# Fitting a nanobody to the strands and loops of a bacteriocin

The surface this nanobody covers is a run of strands, where acidic side chains sit among aromatic and aliphatic ones, bordered by a hydrophobic loop. It belongs to a bacteriocin from Desulfitobacteriaceae.

Target sequence: MKIRVSKKKTALLTLAMCSLLAFPAASYAETILVHASKSGAGYFISNWMEYKQASYSGSTEKLEYGFNTFLIHEDIAYAYSDGSRHAAKIVNGSGEHYGPWKWANEWSDLEVRHSGNTVNYYSVDWY

Starting nanobody: QVQLVESGGGLVQPGGSLRLSCAASGRLNFEKYRIWLAWFRQAPGQGLEAVANISSTGSNIYYADSVKGRFTISRDNSKNTLYLQMNSLRAEDTAVYYCAAEVVGPDFDPYWGQGTLVTVSS

Co-folded model of the target and the binder:
Amino acid sequence: MKIRVSKKKTALLTLAMCSLLAFPAASYAETILVHASKSGAGYFISNWMEYKQASYSGSTEKLEYGFNTFLIHEDIAYAYSDGSRHAAKIVNGSGEHYGPWKWANEWSDLEVRHSGNTVNYYSVDWY
Amino acid sequence: QVQLVESGGGLVQPGGSLRLSCAASGRLNFEKYRIWLAWFRQAPGQGLEAVANISSTGSNIYYADSVKGRFTISRDNSKNTLYLQMNSLRAEDTAVYYCAAEVVGPDFDPYWGQGTLVTVSS
Repeated sequence: MKIRVSKKKTALLTLAMCSLLAFPAASYAETILVHASKSGAGYFISNWMEYKQASYSGSTEKLEYGFNTFLIHEDIAYAYSDGSRHAAKIVNGSGEHYGPWKWANEWSDLEVRHSGNTVNYYSVDWY
Repeated sequence: QVQLVESGGGLVQPGGSLRLSCAASGRLNFEKYRIWLAWFRQAPGQGLEAVANISSTGSNIYYADSVKGRFTISRDNSKNTLYLQMNSLRAEDTAVYYCAAEVVGPDFDPYWGQGTLVTVSS
């Protein structure tokens, strides 16, 4: 489980780099709120689901993640926050995938076709 | 008690169309739970074949190669109903069509319908 440094440190970095972030602000940094990972082909045979939780800047960040074998094999990530905007993210063998942006107290649900033998699951925020 | 009930099967000529429905009853609530839905079929003397599925978000859809471009899976969560639009039907599409559901959770609970017969014949 990752616990990120507070928004105070992020704000200090933002102040120092404010002019650098003014142009392409939307593309530079996503903040990882929760991260989980599975590596090895054995994790992608039968279905499973796991859960991970973290605190970030006073918010509770929840990540449900897993693997579903219903008809086709899919990687899943469901992200929730009680205080921040967030989105689910999966990085698998076919690249990066993002769920919808959600406000606090809503789930961002992401389900993608499985690829590869290493999958990373995240809840993220941008800005 | 959960039940999946298929309907809309029947006799149709080659090149024709049918729309299958699958209505869920009992505690299967497509708006409340994360439910993955699928159609399977079984032709006489053959094994069970996966036809299509649709994820709980509706964003991830799979079709078997044998039906791709001719069949369309869809869901209406407010009606607790899954659909299969079958166009350009062929004799080899003759089968019993089954609805299947999976509730996403710790146990991944599966549910199956009893099937509806589709016959494609001149």

All the structures and binding effects described here come from computational prediction, not from laboratory measurement. Residues are numbered sequentially along each chain, without an antibody numbering scheme. Each trial changes the working design, meaning the best binder so far, and is compared with it.

## CDR2 and CDR3 against the strands

The binder's Ser56, in CDR2, hydrogen bonds to target Glu111 through both backbone and side chain. Could lysine in place of Ser56 give the binder a tighter hold? No, the predicted hold is far looser.

The lysine variant has no reliable modelled position on the target. Opposite charges look attractive on paper, but this spot probably needs a small hydrogen bonding group at close range.

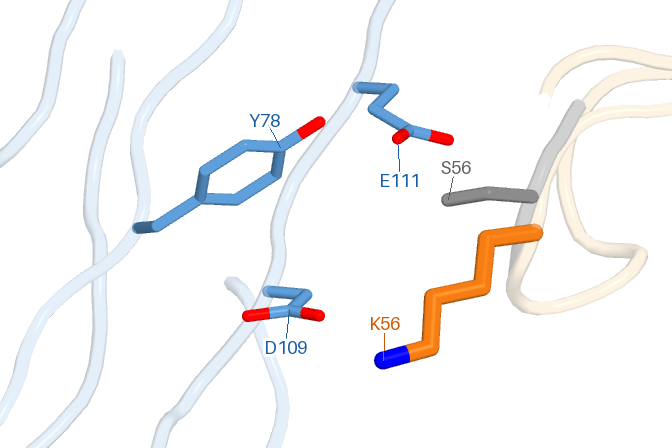
Lysine in place of Ser56 near target Tyr78, Asp109 and Glu111, with the old side chain gray, the new one orange and target residues blue. These views use one predicted model apiece and draw its polar contacts as dashes; a bond that most other predictions lack is treated as absent in the text.

In CDR3, Phe108 rests against target Asn47, Trp48, Met49 and Asn68. Is serine in place of Phe108 tolerated without loss of affinity? No, predicted affinity falls. The new contacts are uncertain, but serine is presumably too small and polar to cover the patch beneath the ring.

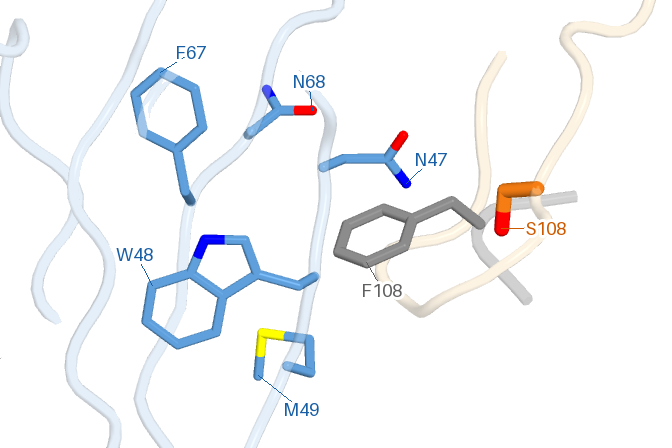
Serine in place of Phe108, with target Asn47, Trp48, Met49 and Asn68.

## CDR2 beside the hydrophobic loop

The binder's Tyr62 leans on Ile72 in the target's loop. Is serine in place of Tyr62 expected to increase affinity? No, a decrease is expected. The complex cannot be placed with confidence, though keeping a hydroxyl while losing the ring plausibly costs useful packing.

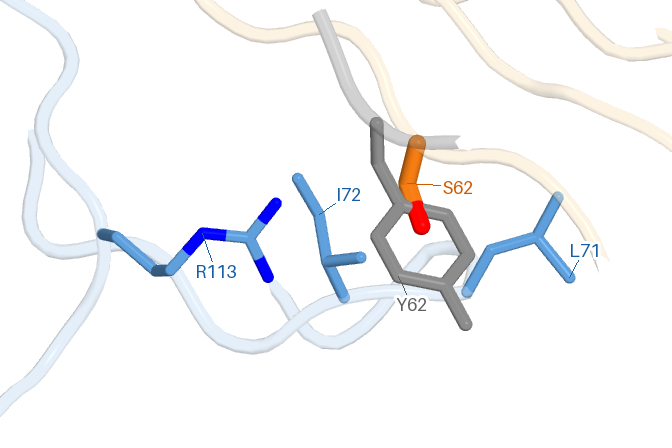
Serine in place of Tyr62, with target Leu71, Ile72 and Arg113.

How does arginine in place of Tyr62, a longer substitute at the same contact, stack up against the working design? It falls behind in predicted binding, again without a dependable structure. Both results suggest that target Ile72 is better served by an aromatic face, and Tyr62 stays.

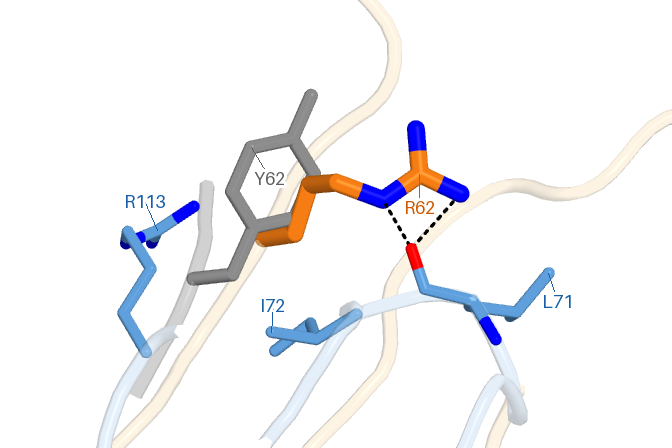
Arginine in place of Tyr62, with target Leu71, Ile72 and Arg113.

## The margins of CDR3

The binder's Gly105 makes no lasting contact with the target. Could asparagine in place of Gly105 tighten the hold? Yes, the modelled hold is tighter, and the change joins the working design.

Asn105 only grazes target Met49 and Glu64, but neighbouring binder Val104 now packs against that methionine. Replacing a flexible glycine may help settle the loop.

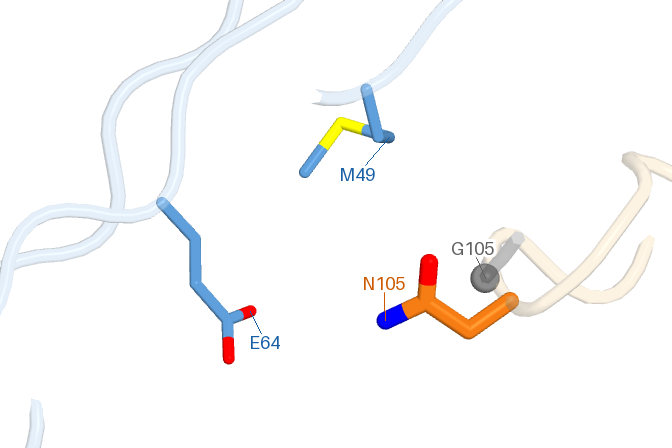
Asparagine in place of Gly105, with target Met49 and Glu64.

Further along CDR3, Pro110 also lacks a steady partner. Is valine in place of Pro110 tolerated without loss of affinity? Yes, and predicted affinity even improves, so the valine is kept.

Val110 meets target Phe70, and the backbone of binder Ile61 gains a hydrogen bond to target Arg113. Covering more of the aromatic ring probably helps, as may release from proline's backbone constraint.

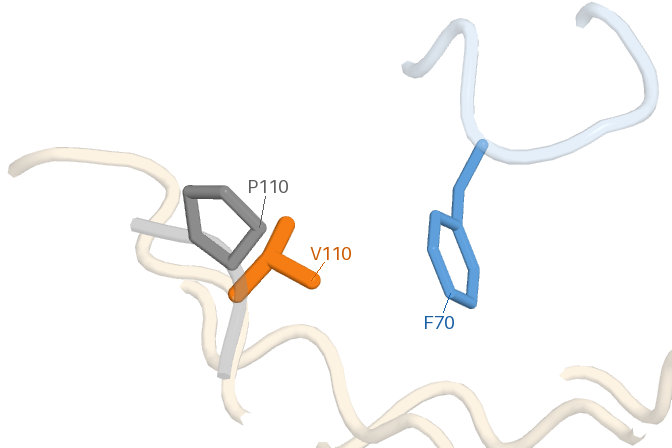
Valine in place of Pro110, with target Phe70.

## Around the target's Phe70 and Glu111

In CDR2, Asn53 touches target Leu71, while Ala100 in CDR3 just brushes target Phe70. Are methionine in place of Asn53 and tryptophan in place of Ala100 expected to increase affinity? No, the pair is expected to lower it.

Met53 reaches target Phe70, Leu71 and Ile72, and Trp100 lies against the phenylalanine. However, binder Trp36 and Phe40 lose their contacts with this loop, and binder Ile61 loses its hydrogen bond. The added bulk may displace existing contacts, though neither change can be blamed alone.

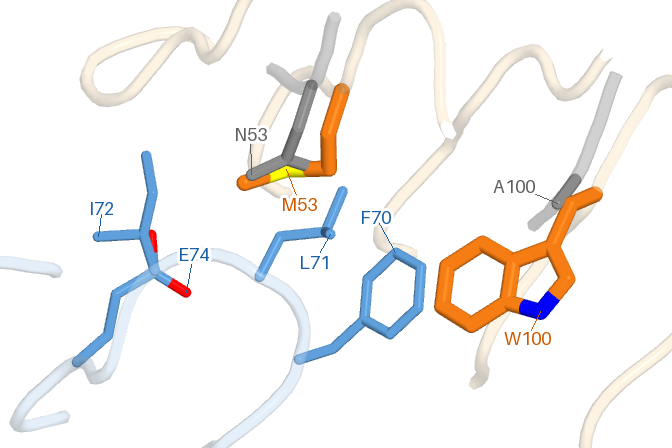
Methionine in place of Asn53 and tryptophan in place of Ala100, with target Phe70, Leu71, Ile72 and Glu74.

The binder's Ser55 hydrogen bonds to target Glu111, and Ala100 still skims target Phe70. How does glycine in place of both Ser55 and Ala100 compare with the working design? It trails in computed binding.

The glycines scarcely reach those partners. Binder Trp36 switches its hydrogen bond from target Glu74 to Glu111, while binder Thr57 loses its bonds to the latter. A looser CDR2 may be responsible, but the two changes are not separated.

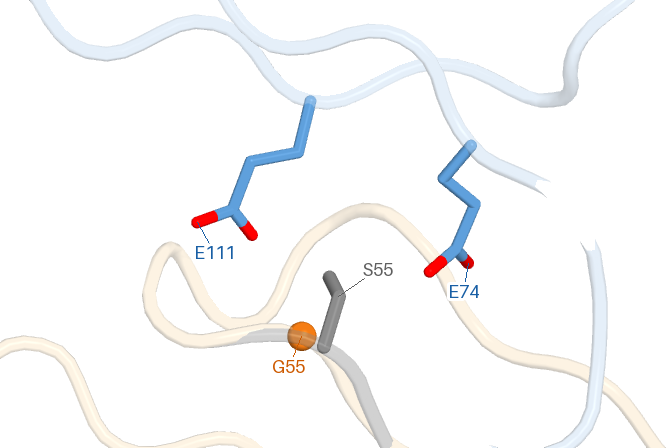
Glycine in place of Ser55, with target Glu74 and Glu111.

In CDR1, Trp36 spans target Asn68, Phe70, Glu74, Ile76 and Glu111, hydrogen bonding to Glu74. In CDR3, Val104 touches target Met49. Could alanine in place of Trp36, with isoleucine in place of Val104, give a tighter hold? Yes, a tighter hold is predicted, and both changes carry forward.

Ala36 keeps only the contact with target Phe70, and Ile104 sits against target Tyr78. Binder Arg34 and Pro106 gain packing on target Asp109 and Met49, respectively. Removing the large ring may let the surfaces settle together, or isoleucine may supply the benefit. Either way, a residue with many contacts is not necessarily indispensable.

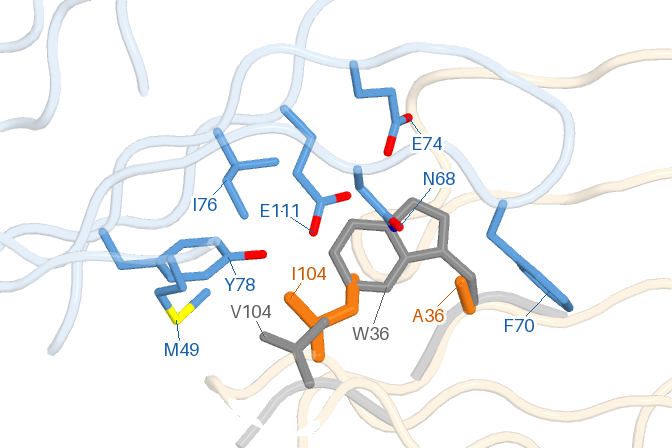
Alanine in place of Trp36 and isoleucine in place of Val104, with target Met49, Phe70, Glu74 and Tyr78.

The binder's Asn53 now touches target Leu71 and Ile72, while its Glu102 hydrogen bonds to target Asn68 and lies against Phe70. Are threonine in place of Asn53 and leucine in place of Glu102 tolerated? No, affinity is predicted to drop.

Thr53 retains only target Leu71, and Leu102 only target Phe70. Binder Pro106 and Val110 also lose their packing. The missing hydrogen bond could unsettle CDR3, although threonine may share the cost.

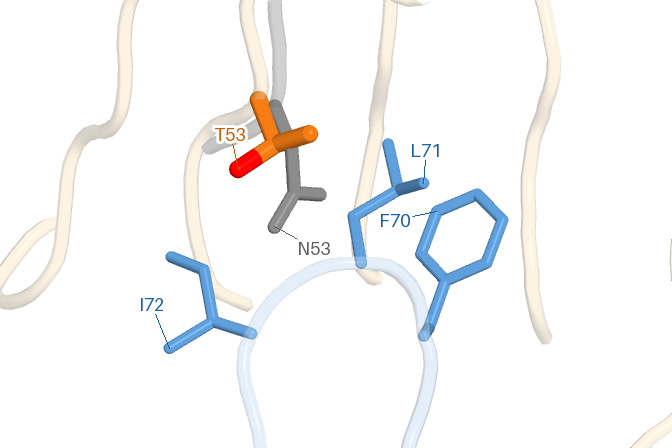
Threonine in place of Asn53, with target Phe70, Leu71 and Ile72.

Is lysine in place of Glu102 alone, at that same contact with target Asn68 and Phe70, expected to increase affinity? No, a decrease is expected.

Lys102 keeps both interactions and adds a hydrogen bond to target Asn47, and binder Ile104 reaches target Asn68. Yet binder Pro106 and Val110 again lose their packing. Glutamate may support a CDR3 arrangement that hydrogen bonding alone cannot secure.

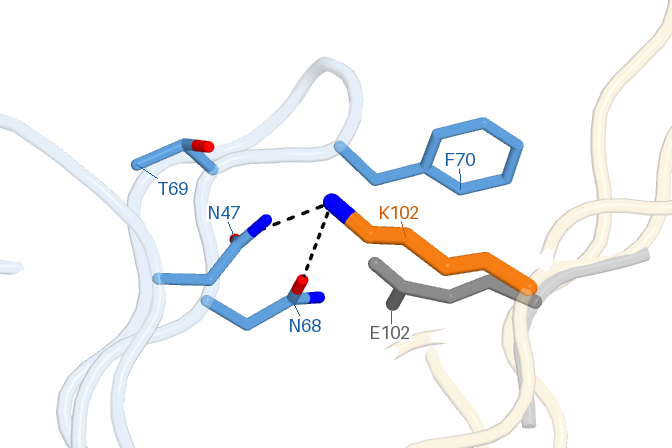
Lysine in place of Glu102, with target Asn47, Asn68, Thr69 and Phe70.

## Around the target's Tyr78

In CDR1, Arg34 forms salt bridges with target Glu64 and Asp109 and packs against Tyr78 and Asp109. How does tyrosine in place of Arg34 stack up? It is roughly level in predicted binding, so arginine stays.

Tyr34 preserves the packing and hydrogen bonds to target Asp109, while binder Ile104 shifts from target Tyr78 to Met49 and Ile76. These contacts apparently make up for the salt bridges.

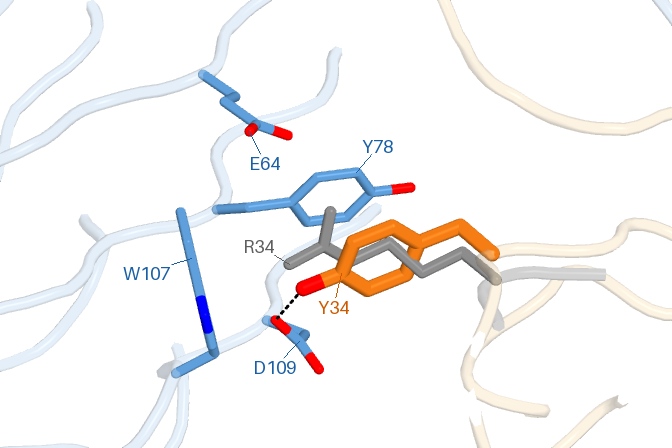
Tyrosine in place of Arg34, with target Glu64, Tyr78, Trp107 and Asp109.

The working design's Ile104 rests on target Tyr78. Could threonine in place of Ile104 tighten the hold? No, the modelled hold loosens.

Thr104 still touches the ring, but binder Val110 loses target Phe70. A smaller, more polar side chain probably suits this spot less well, with effects further along CDR3.

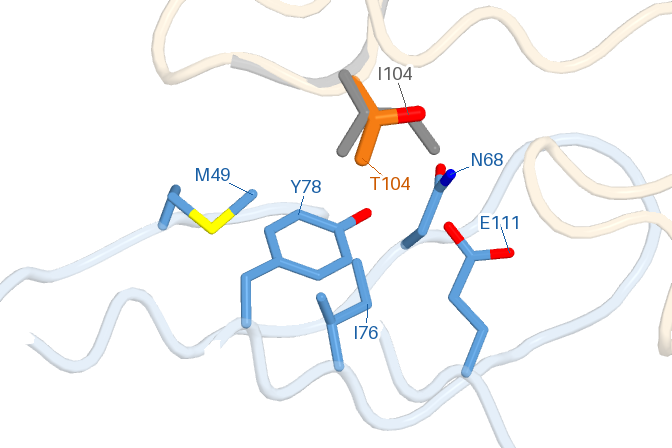
Threonine in place of Ile104, with target Met49, Ile76 and Tyr78.

## Along the Glu111 strand and the target's loop

In CDR2, Ser59 hydrogen bonds to the backbone of target Glu111. Is lysine in place of Ser59 tolerated without loss of affinity? Yes, predicted affinity is about the same, and the working design keeps serine.

Lys59 finds no stable partner, and binder Asn60 loses its packing on target Ile72. Those contacts seem to contribute little overall.

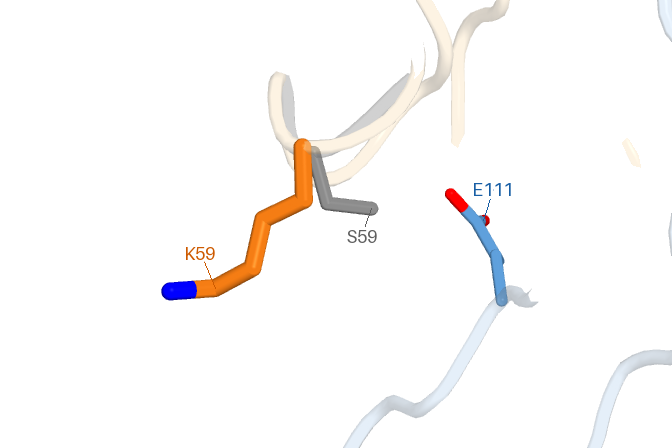
Lysine in place of Ser59, with target Glu111.

Is leucine in place of Asn53, which lies against target Leu71 and Ile72, expected to increase affinity? No, little difference is expected, and asparagine remains.

Leu53 keeps both contacts and adds target Phe70. Meanwhile, binder Asn60 loses target Ile72 and binder Ile61 loses its bond to target Arg113, so gains and losses may cancel.

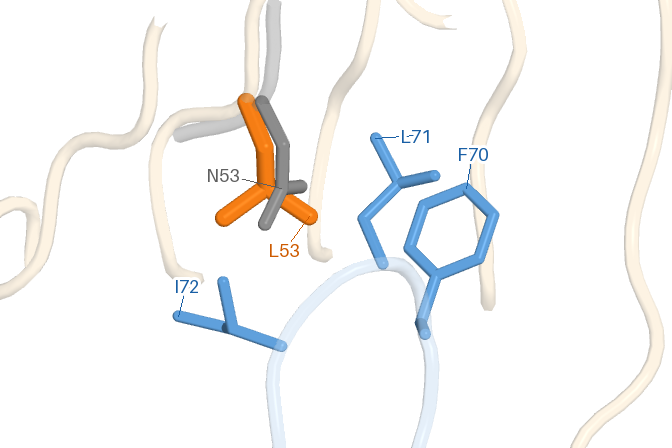
Leucine in place of Asn53, with target Phe70, Leu71 and Ile72.

The binder's Thr57 packs against target Asp109 and Glu111, hydrogen bonding to the glutamate through backbone and side chain. How does asparagine in place of Thr57 compare with the working design? It comes out behind in predicted binding.

Asn57 makes only glancing contact with the two acids. Asparagine can donate hydrogen bonds too, but it probably lacks the geometry needed here.

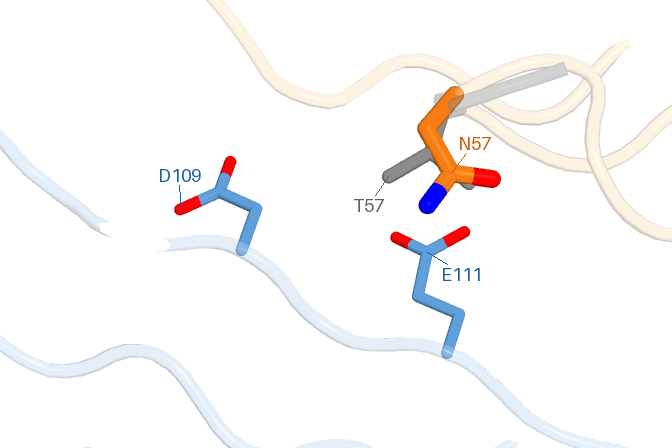
Asparagine in place of Thr57, with target Asp109 and Glu111.

Binder Asn53 meets target Leu71 and Ile72, and binder Glu102 meets target Asn68 and Phe70. Could threonine in place of Asn53, with lysine in place of Glu102, give a tighter hold? No, the computed hold is looser.

Thr53 keeps both loop contacts, and Lys102 again adds a bond to target Asn47 as binder Ile104 reaches target Asn68. Binder Pro106 and Val110 lose their packing, as they do with lysine alone, suggesting that threonine does not repair the disturbance in CDR3.

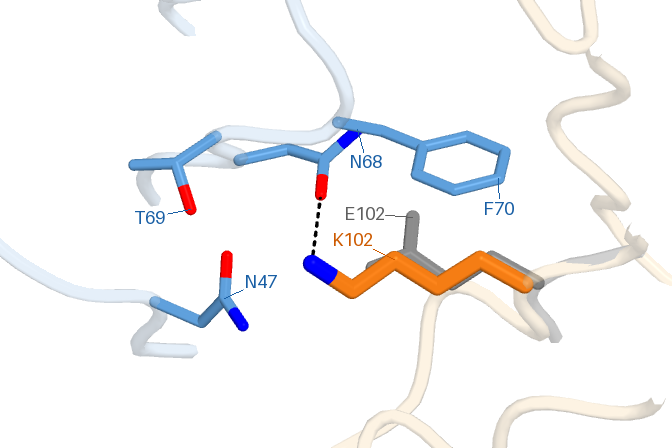
Lysine in place of Glu102, with target Asn47, Asn68, Thr69 and Phe70.

## The whole interface

The best design overall has alanine in place of Trp36, isoleucine in place of Val104, asparagine in place of Gly105 and valine in place of Pro110. Its predicted binding is far better than that of the starting nanobody.

Final sequence: QVQLVESGGGLVQPGGSLRLSCAASGRLNFEKYRIALAWFRQAPGQGLEAVANISSTGSNIYYADSVKGRFTISRDNSKNTLYLQMNSLRAEDTAVYYCAAEVINPDFDVYWGQGTLVTVSS

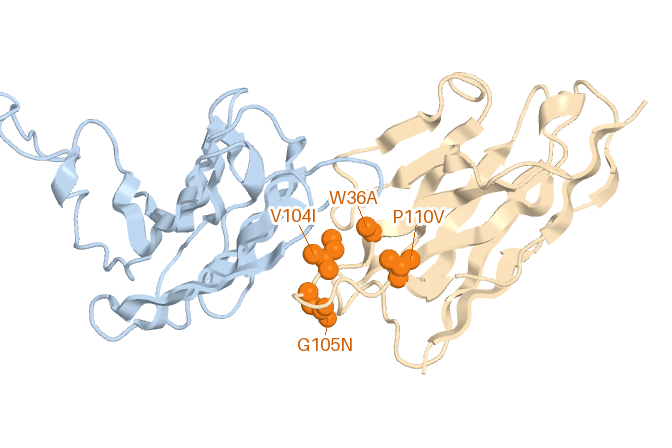
The final complex, with the target pale blue, the binder pale orange and side chains that differ from the start as orange spheres.

Against target Glu111, the predictions favor the small hydroxyl side chains of binder Ser56 and Thr57. Elsewhere they favor well fitted nonpolar surfaces: aromatic Phe108 over target Trp48 and Met49, aromatic Tyr62 on target Ile72, aliphatic Ile104 on target Tyr78 and aliphatic Val110 on target Phe70. They also prefer glutamate at binder position 102 and asparagine over glycine at 105, while alanine at 36 is supported only together with isoleucine at 104.

The binder has some predicted latitude for tyrosine at 34, leucine at 53 or lysine at 59. The predictions argue against lysine at 56, asparagine at 57, threonine at 104, removing the rings at 62 or 108, adding bulk at 53 and 100 together, and pairing glycines at 55 and 100. On this surface, a new contact has to be weighed against the ones it displaces.